Client: The site I care about features an arginine on the opening loop of a bacterial CHC2-type zinc finger domain-containing protein.

The target sequence is: MARIPKDIIERVMDTADIVDVVSQYVDLKQRGPDFFGLCPFHSEKTPSFSVAPGKQIYYCFGCHSGGNVFSFFNGLSKNPFS

My starting minibinder is: QKRLRRRFRRKIRKYRELIRSLRRFARENNDPEAEEIIDEAELIVKEMAKASGEYEIVMKIASRFMKILFKLIMRNLKQ

In silico complex, binder last:
Amino acid sequence: MARIPKDIIERVMDTADIVDVVSQYVDLKQRGPDFFGLCPFHSEKTPSFSVAPGKQIYYCFGCHSGGNVFSFFNGLSKNPFS
Amino acid sequence: QKRLRRRFRRKIRKYRELIRSLRRFARENNDPEAEEIIDEAELIVKEMAKASGEYEIVMKIASRFMKILFKLIMRNLKQ
Repeated sequence: MARIPKDIIERVMDTADIVDVVSQYVDLKQRGPDFFGLCPFHSEKTPSFSVAPGKQIYYCFGCHSGGNVFSFFNGLSKNPFS
Repeated sequence: QKRLRRRFRRKIRKYRELIRSLRRFARENNDPEAEEIIDEAELIVKEMAKASGEYEIVMKIASRFMKILFKLIMRNLKQ
């Protein structure tokens, strides 16, 4: 089966907004240009999960997971949201 | 509010363009399972187009749409 063309995948990525997606799973609070909340991929009480709308990435300072919206969906499928 | 509504309409147009491109690809490759996933995504876009413009409702629908497209892309990558 042929692979979906890269330009279509890039258009999907450009259309996605990681803040919109993550906010359905994580209670995000804005801190300056970025958003913060509790990481959905490990247990913690101190918000260490950051979302950067400018770069369209997330990064957790607690467990060091990070990536784009596809990485986020992948992470959810492996580690159910707590 | 006029800016937010224009932003949502532009998003809907981009979603429809993505659906057309993905459906063309699925048909050219005789992939009826992909077409079923795309049908689901098209229903979500129709739901968004009917939304009253309430920000949180539109964002929830947009997130569901992105999840469906992610499912399609990941299925294709795993083949």

Consultant: That is target R3, and the site continues from its loop across the neighbouring helices. Your binder meets it mainly with helices 1 and 3. Every structure and binding effect here is a computed prediction, not a measurement.

Client: What do binder substitutions L22F and D31Y do together?

Consultant: The modelled interface improves, and both carry forward. On helix 1, F22 keeps leucine's contacts with target I4 and I8 and adds V12, plausibly filling this hydrophobic patch better. Loop residue 31 loses steady contact with target M1. Neither substitution can be credited alone.

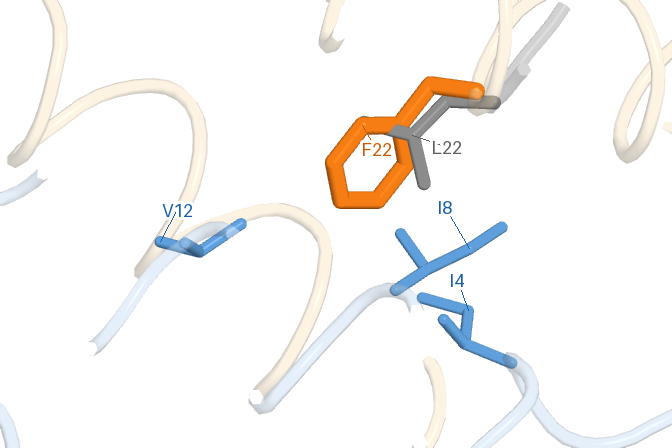
L22F beside target I4, I8 and V12, with the old side chain gray, the new orange and the target blue. These views use one predicted model apiece and draw its polar contacts as dashes; some don't hold up in repeat predictions, and the text doesn't count them.

Client: Building on that, what about K67I in helix 3?

Consultant: Computed binding goes down. Isoleucine keeps lysine's contact with target F73 and adds Q24 and Y25, but binder K60 loses target Q24 and binder M66 loses target F73. The rigid, branched side chain may disturb its neighbours.

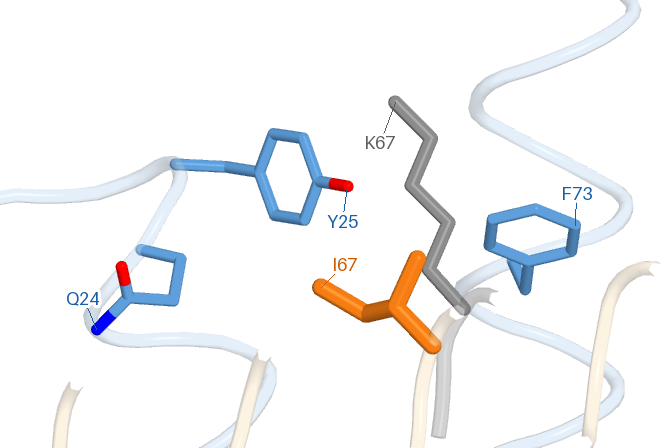
K67I with target Q24, Y25 and F73.

Client: And F70L, further along that helix?

Consultant: The modelled interaction gets weaker. Binder F70 lies against target F70, F73 and N74; leucine keeps only F73 and shifts toward V12 and V69. An aromatic ring probably suits this aromatic patch better.

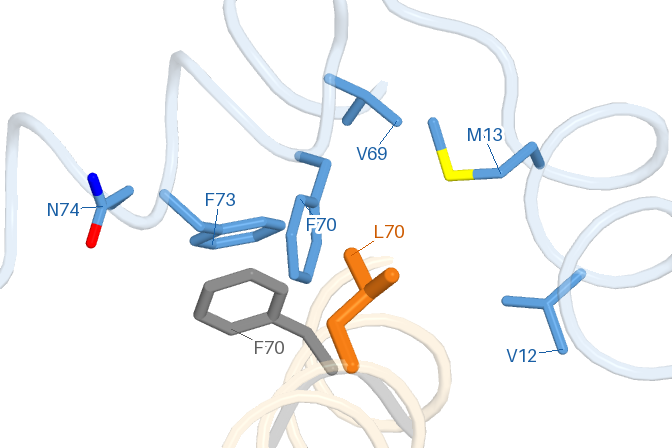
F70L among target V12, V69, F70, F73 and N74.

Client: Suppose F70L comes with L72V and L77M.

Consultant: The modelled interface deteriorates sharply, leaving no reliable placement. Binder L72 and L77 only graze target I4 and R3, yet the drop exceeds that of F70L alone, so one or both probably contribute.

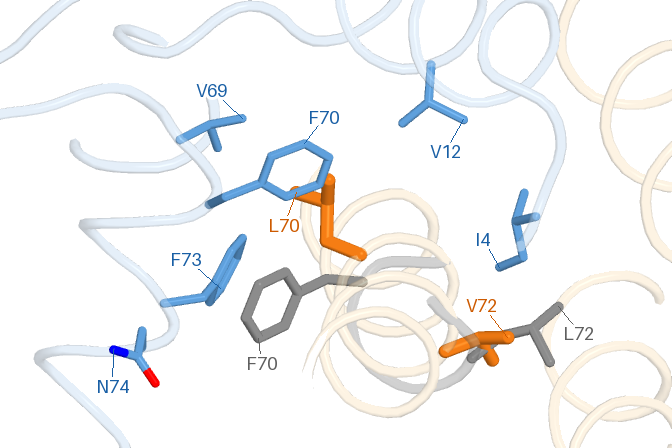
F70L and L72V with target I4, V12, F70 and F73.

Client: How do F25A, A62R and K67S fare?

Consultant: Computed binding goes far down, and the binder's position becomes uncertain. Alanine removes the helix 1 ring covering target A2 through P5. The other substitutions alter contacts with target D20 and F73, so the blame cannot be assigned.

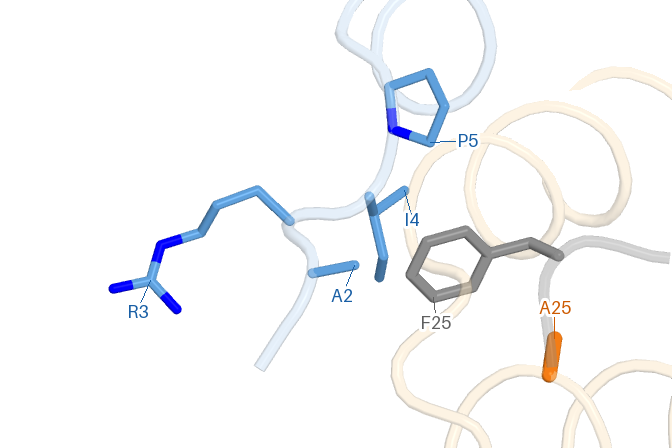
F25A overlaid on the earlier pose, beside target A2 through P5.

Client: What about F22D with L69F?

Consultant: The modelled interaction gets much weaker, with no dependable arrangement. Aspartate would put a charge against target I4, I8 and V12, while a ring at binder position 69 could crowd that same valine.

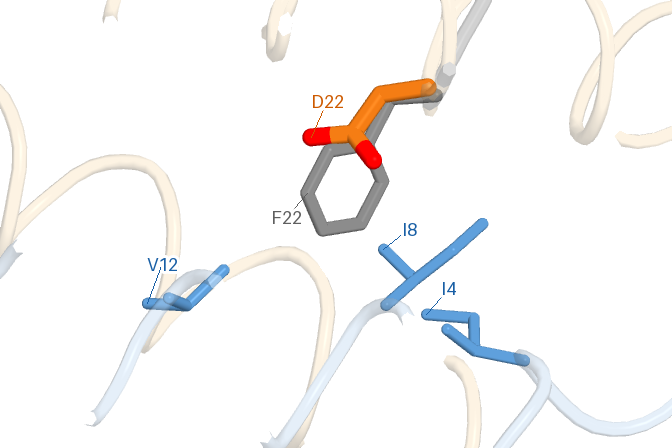
F22D overlaid on the earlier pose, near target I4, I8 and V12.

Client: And K71Q, in helix 3?

Consultant: Computed binding is essentially unchanged. Neither side chain touches the target steadily, which probably explains it. K71 stays.

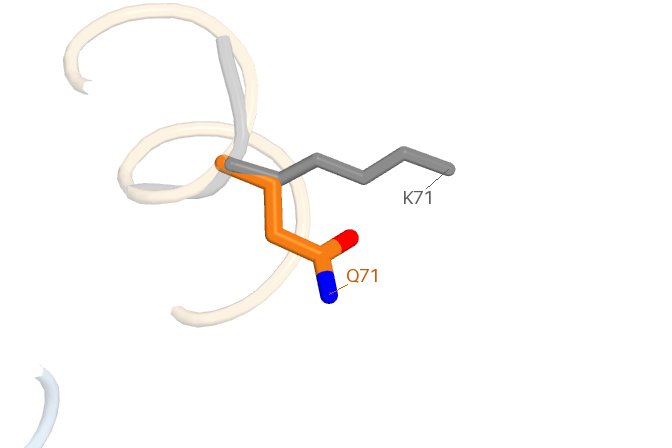
K71Q, with no target residue close enough to draw.

Client: What if helix 1 takes K11R, E17K and F25Q?

Consultant: The modelled interface deteriorates badly, and no placement is trustworthy. Binder K11 forms a salt bridge with target D20, which arginine could in principle keep. E17K brings positive charge near target R11, and F25Q swaps the ring on the target's loop for a polar amide. Their effects cannot be separated.

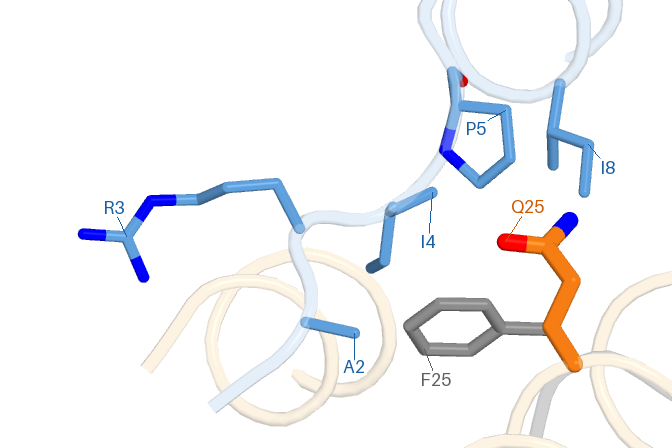
F25Q overlaid on the earlier pose, with target A2 through P5 and I8.

Client: How about Y55E and L72A, both in helix 3?

Consultant: Computed binding goes down steeply. The originals only brush target D20 and I4, though binder F22 now loses target V12 and binder Q79 loses target M1. The contacts hardly explain so large a drop; these residues may support the binder's own fold.

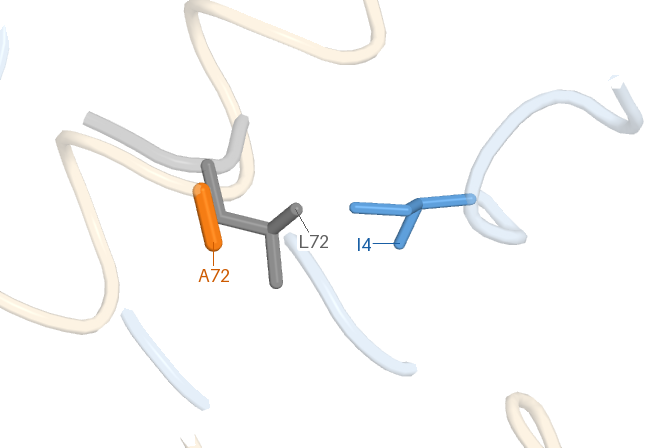
L72A near target I4.

Client: What does S63G do in that helix?

Consultant: The modelled interaction stays about level. Serine rests on target Q24, whereas glycine merely skims D20, V21 and Q24. Neighbouring gains and losses may cancel, and S63 stays.

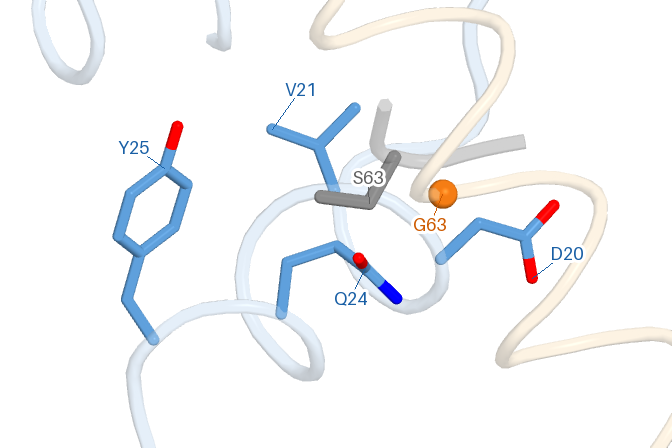
S63G with target D20, V21, Q24 and Y25.

Client: And F25L by itself?

Consultant: The modelled interface deteriorates greatly. Leucine keeps target I4 and P5 but loses A2 and R3, and binder N76 loses its hydrogen bonds to the backbone of target A2 and I4. The broad ring seems to hold the loop where N76 can reach it.

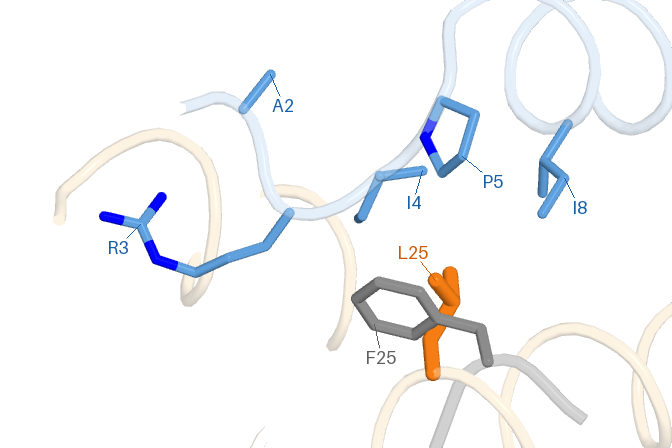
F25L against target A2 through P5 and I8.

Client: What comes of K14N with F22G?

Consultant: Computed binding goes far down, with no credible pose. Binder K14 hardly reaches target T15, so my suspicion falls on glycine, which strips the packing from target I4, I8 and V12 and can loosen helix 1.

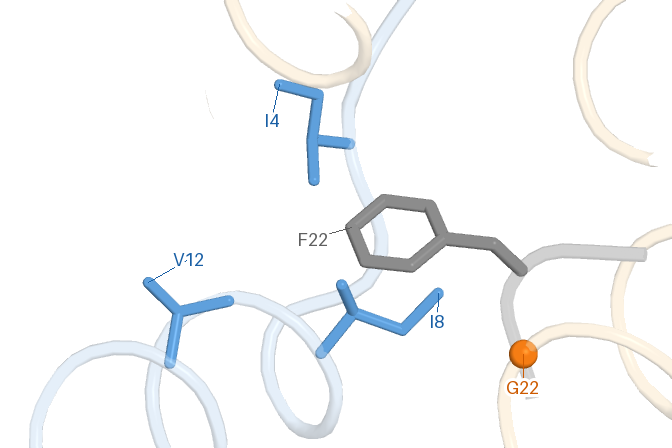
F22G beside target I4, I8 and V12.

Client: And F22D paired with F25Y?

Consultant: The modelled interaction gets far weaker, and the placement is unreliable. Both F22D variants behave this way, consistent with a cost for burying charge against target I4, I8 and V12. Whether tyrosine alone suits the target's loop remains open.

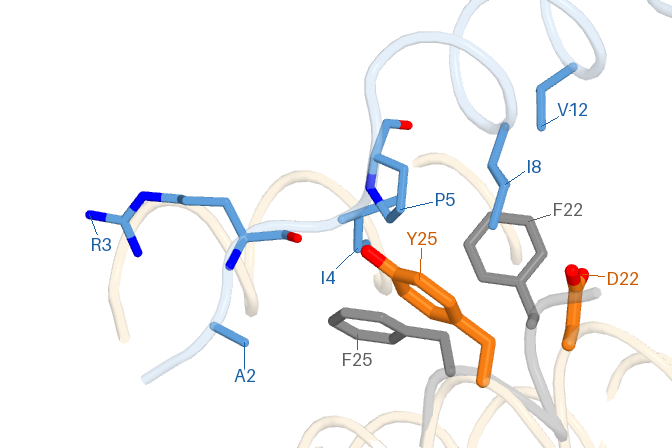
F25Y and F22D overlaid on the earlier pose, with target A2 through P5, I8 and V12.

Client: What about M59K, K60R and A62S in helix 3?

Consultant: Computed binding goes up, and all three join the best design so far. K59 lies against target D20 as methionine does, now offering a complementary charge, though no salt bridge appears. R60 has less contact with target Q24, and S62 leaves target D20. A more polar face may suit this acidic spot, but no substitution is isolated.

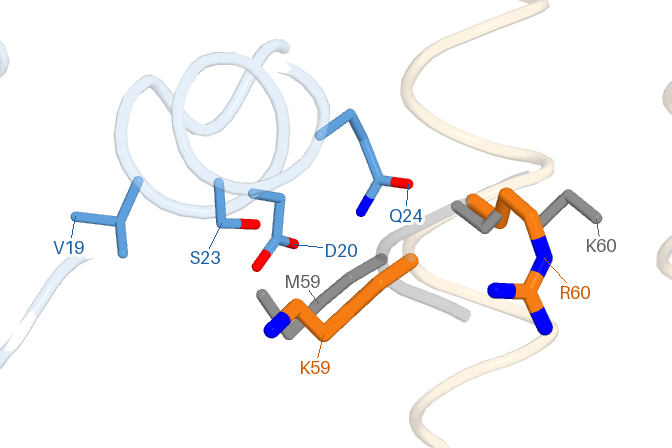
M59K and K60R near target D20, S23 and Q24.

Client: From there, what does M66I do?

Consultant: The modelled interaction gets stronger, so I66 is kept. Methionine touches target T15, A16 and F73, and isoleucine only A16. However, binder S63 gains a hydrogen bond to the backbone of target D20 and packs against V21. The shorter side chain may let helix 3 settle closer.

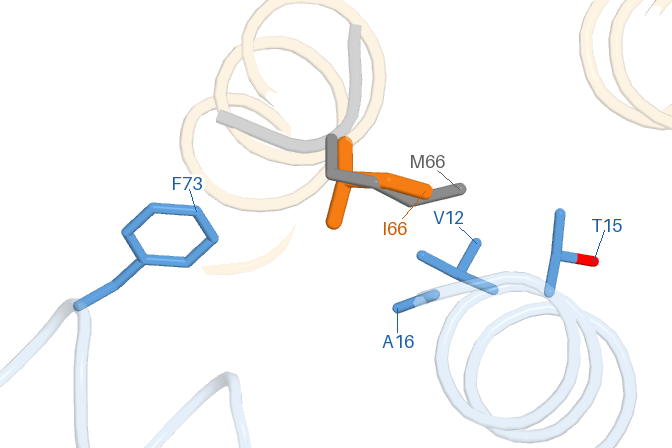
M66I with target V12, T15, A16 and F73.

Client: How does S63G fare now, together with N76D?

Consultant: The modelled interface deteriorates markedly. Glycine gives up serine's hydrogen bonds to the backbone of target D20 and V21, so its earlier neutrality may no longer apply. Aspartate bonds to the backbone of target R3 and I4 rather than A2 and I4; unlike asparagine, its side chain cannot donate hydrogen bonds. Binder F25 and N29 also lose target A2.

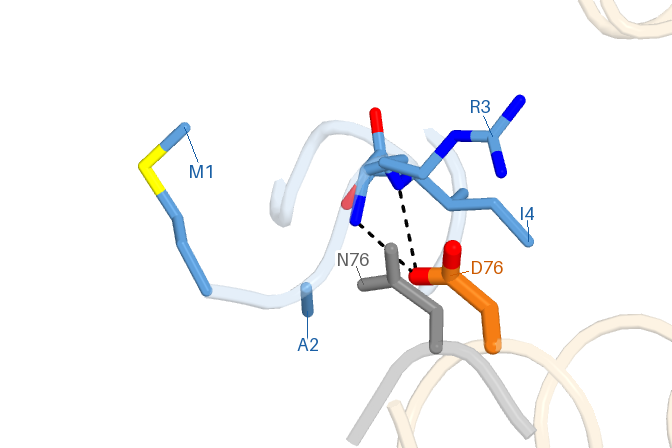
N76D beside target M1 through I4.

Client: And E17R with N76Q?

Consultant: Computed binding goes down heavily. Binder R17 only grazes target R11, a like charge. Q76 still bonds to target A2 and I4, but binder positions 76, 77 and 79 lose their backbone hydrogen bonds to target R3. The longer amide may displace the binder's tail, though E17R could contribute.

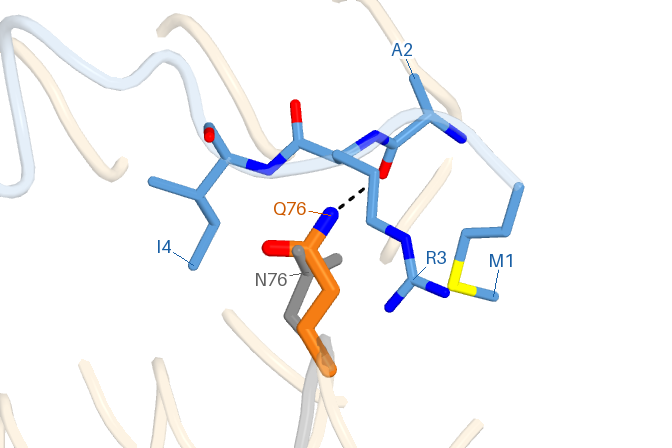
N76Q beside target M1 through I4.

Client: What about M74I, in helix 3?

Consultant: The modelled interaction gets weaker. Methionine scarcely meets target N74, while isoleucine packs against target F70, F73 and N74. Binder F70 shifts off target N74, and binder S63 loses target V21, so the added contact may cost the existing fit.

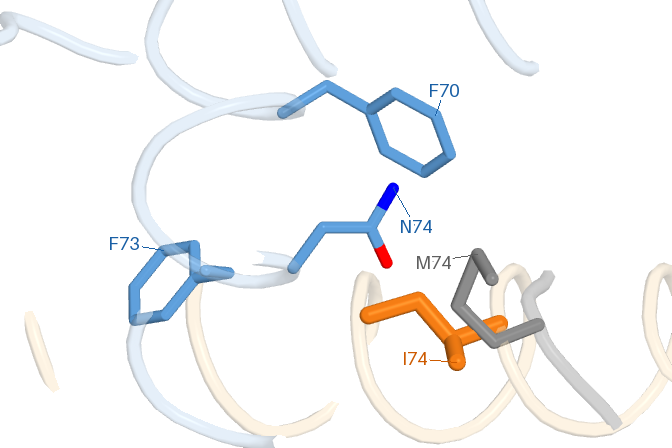
M74I with target F70, F73 and N74.

Client: And L77F, at the end of that helix?

Consultant: The modelled interface deteriorates severely. Phenylalanine gains packing against target I4, but the backbone hydrogen bonds from binder positions 76, 77 and 79 to target R3 disappear. The bulky ring probably pushes the tail out of alignment.

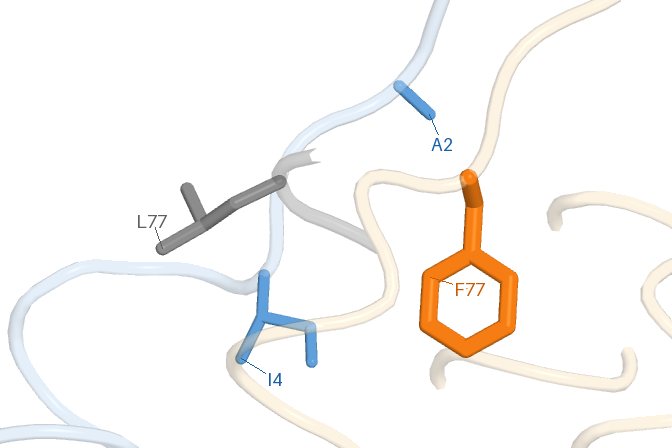
L77F near target A2 and I4, with the old binder overlaid on the new pose.

Client: Which design is best overall?

Consultant: The one carrying L22F, D31Y, M59K, K60R, A62S and M66I. Its computed binding is far above the starting design's, and its interface is predicted with confidence.

Its sequence is: QKRLRRRFRRKIRKYRELIRSFRRFARENNYPEAEEIIDEAELIVKEMAKASGEYEIVKRISSRFIKILFKLIMRNLKQ

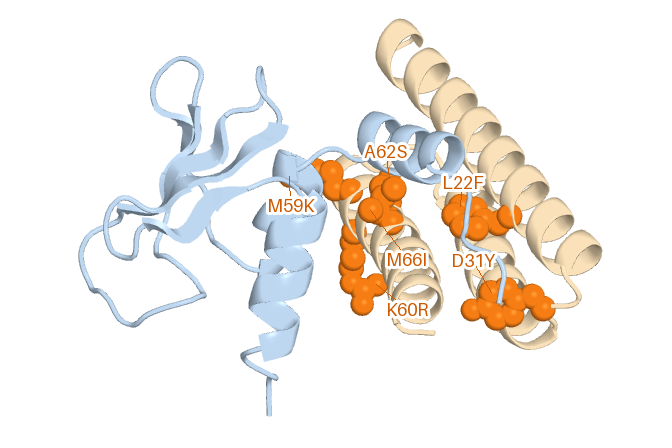
The final complex, with the target pale blue, the binder pale orange and the substituted side chains as orange spheres.

Client: So what does this target want from a binder?

Consultant: The predictions favor three aromatic anchors: binder F25 over the target's opening loop, F22 against target I4, I8 and V12, and F70 against target F70 and F73. They also favor N76 bonding to that loop's backbone, with L77 beside it and the tail hydrogen-bonded to target R3.

Toward target D20, they favor a compact I66 beside a hydrogen-bonding S63 and, less certainly, a polar, positively charged face including K11 and K59.

Avoid shrinking the anchors, putting charge at binder position 22, or placing isoleucine at 67 or 74 or phenylalanine at 77. Added contacts can accompany weaker predicted binding, especially when the hydrogen bonds to the target's loop are lost.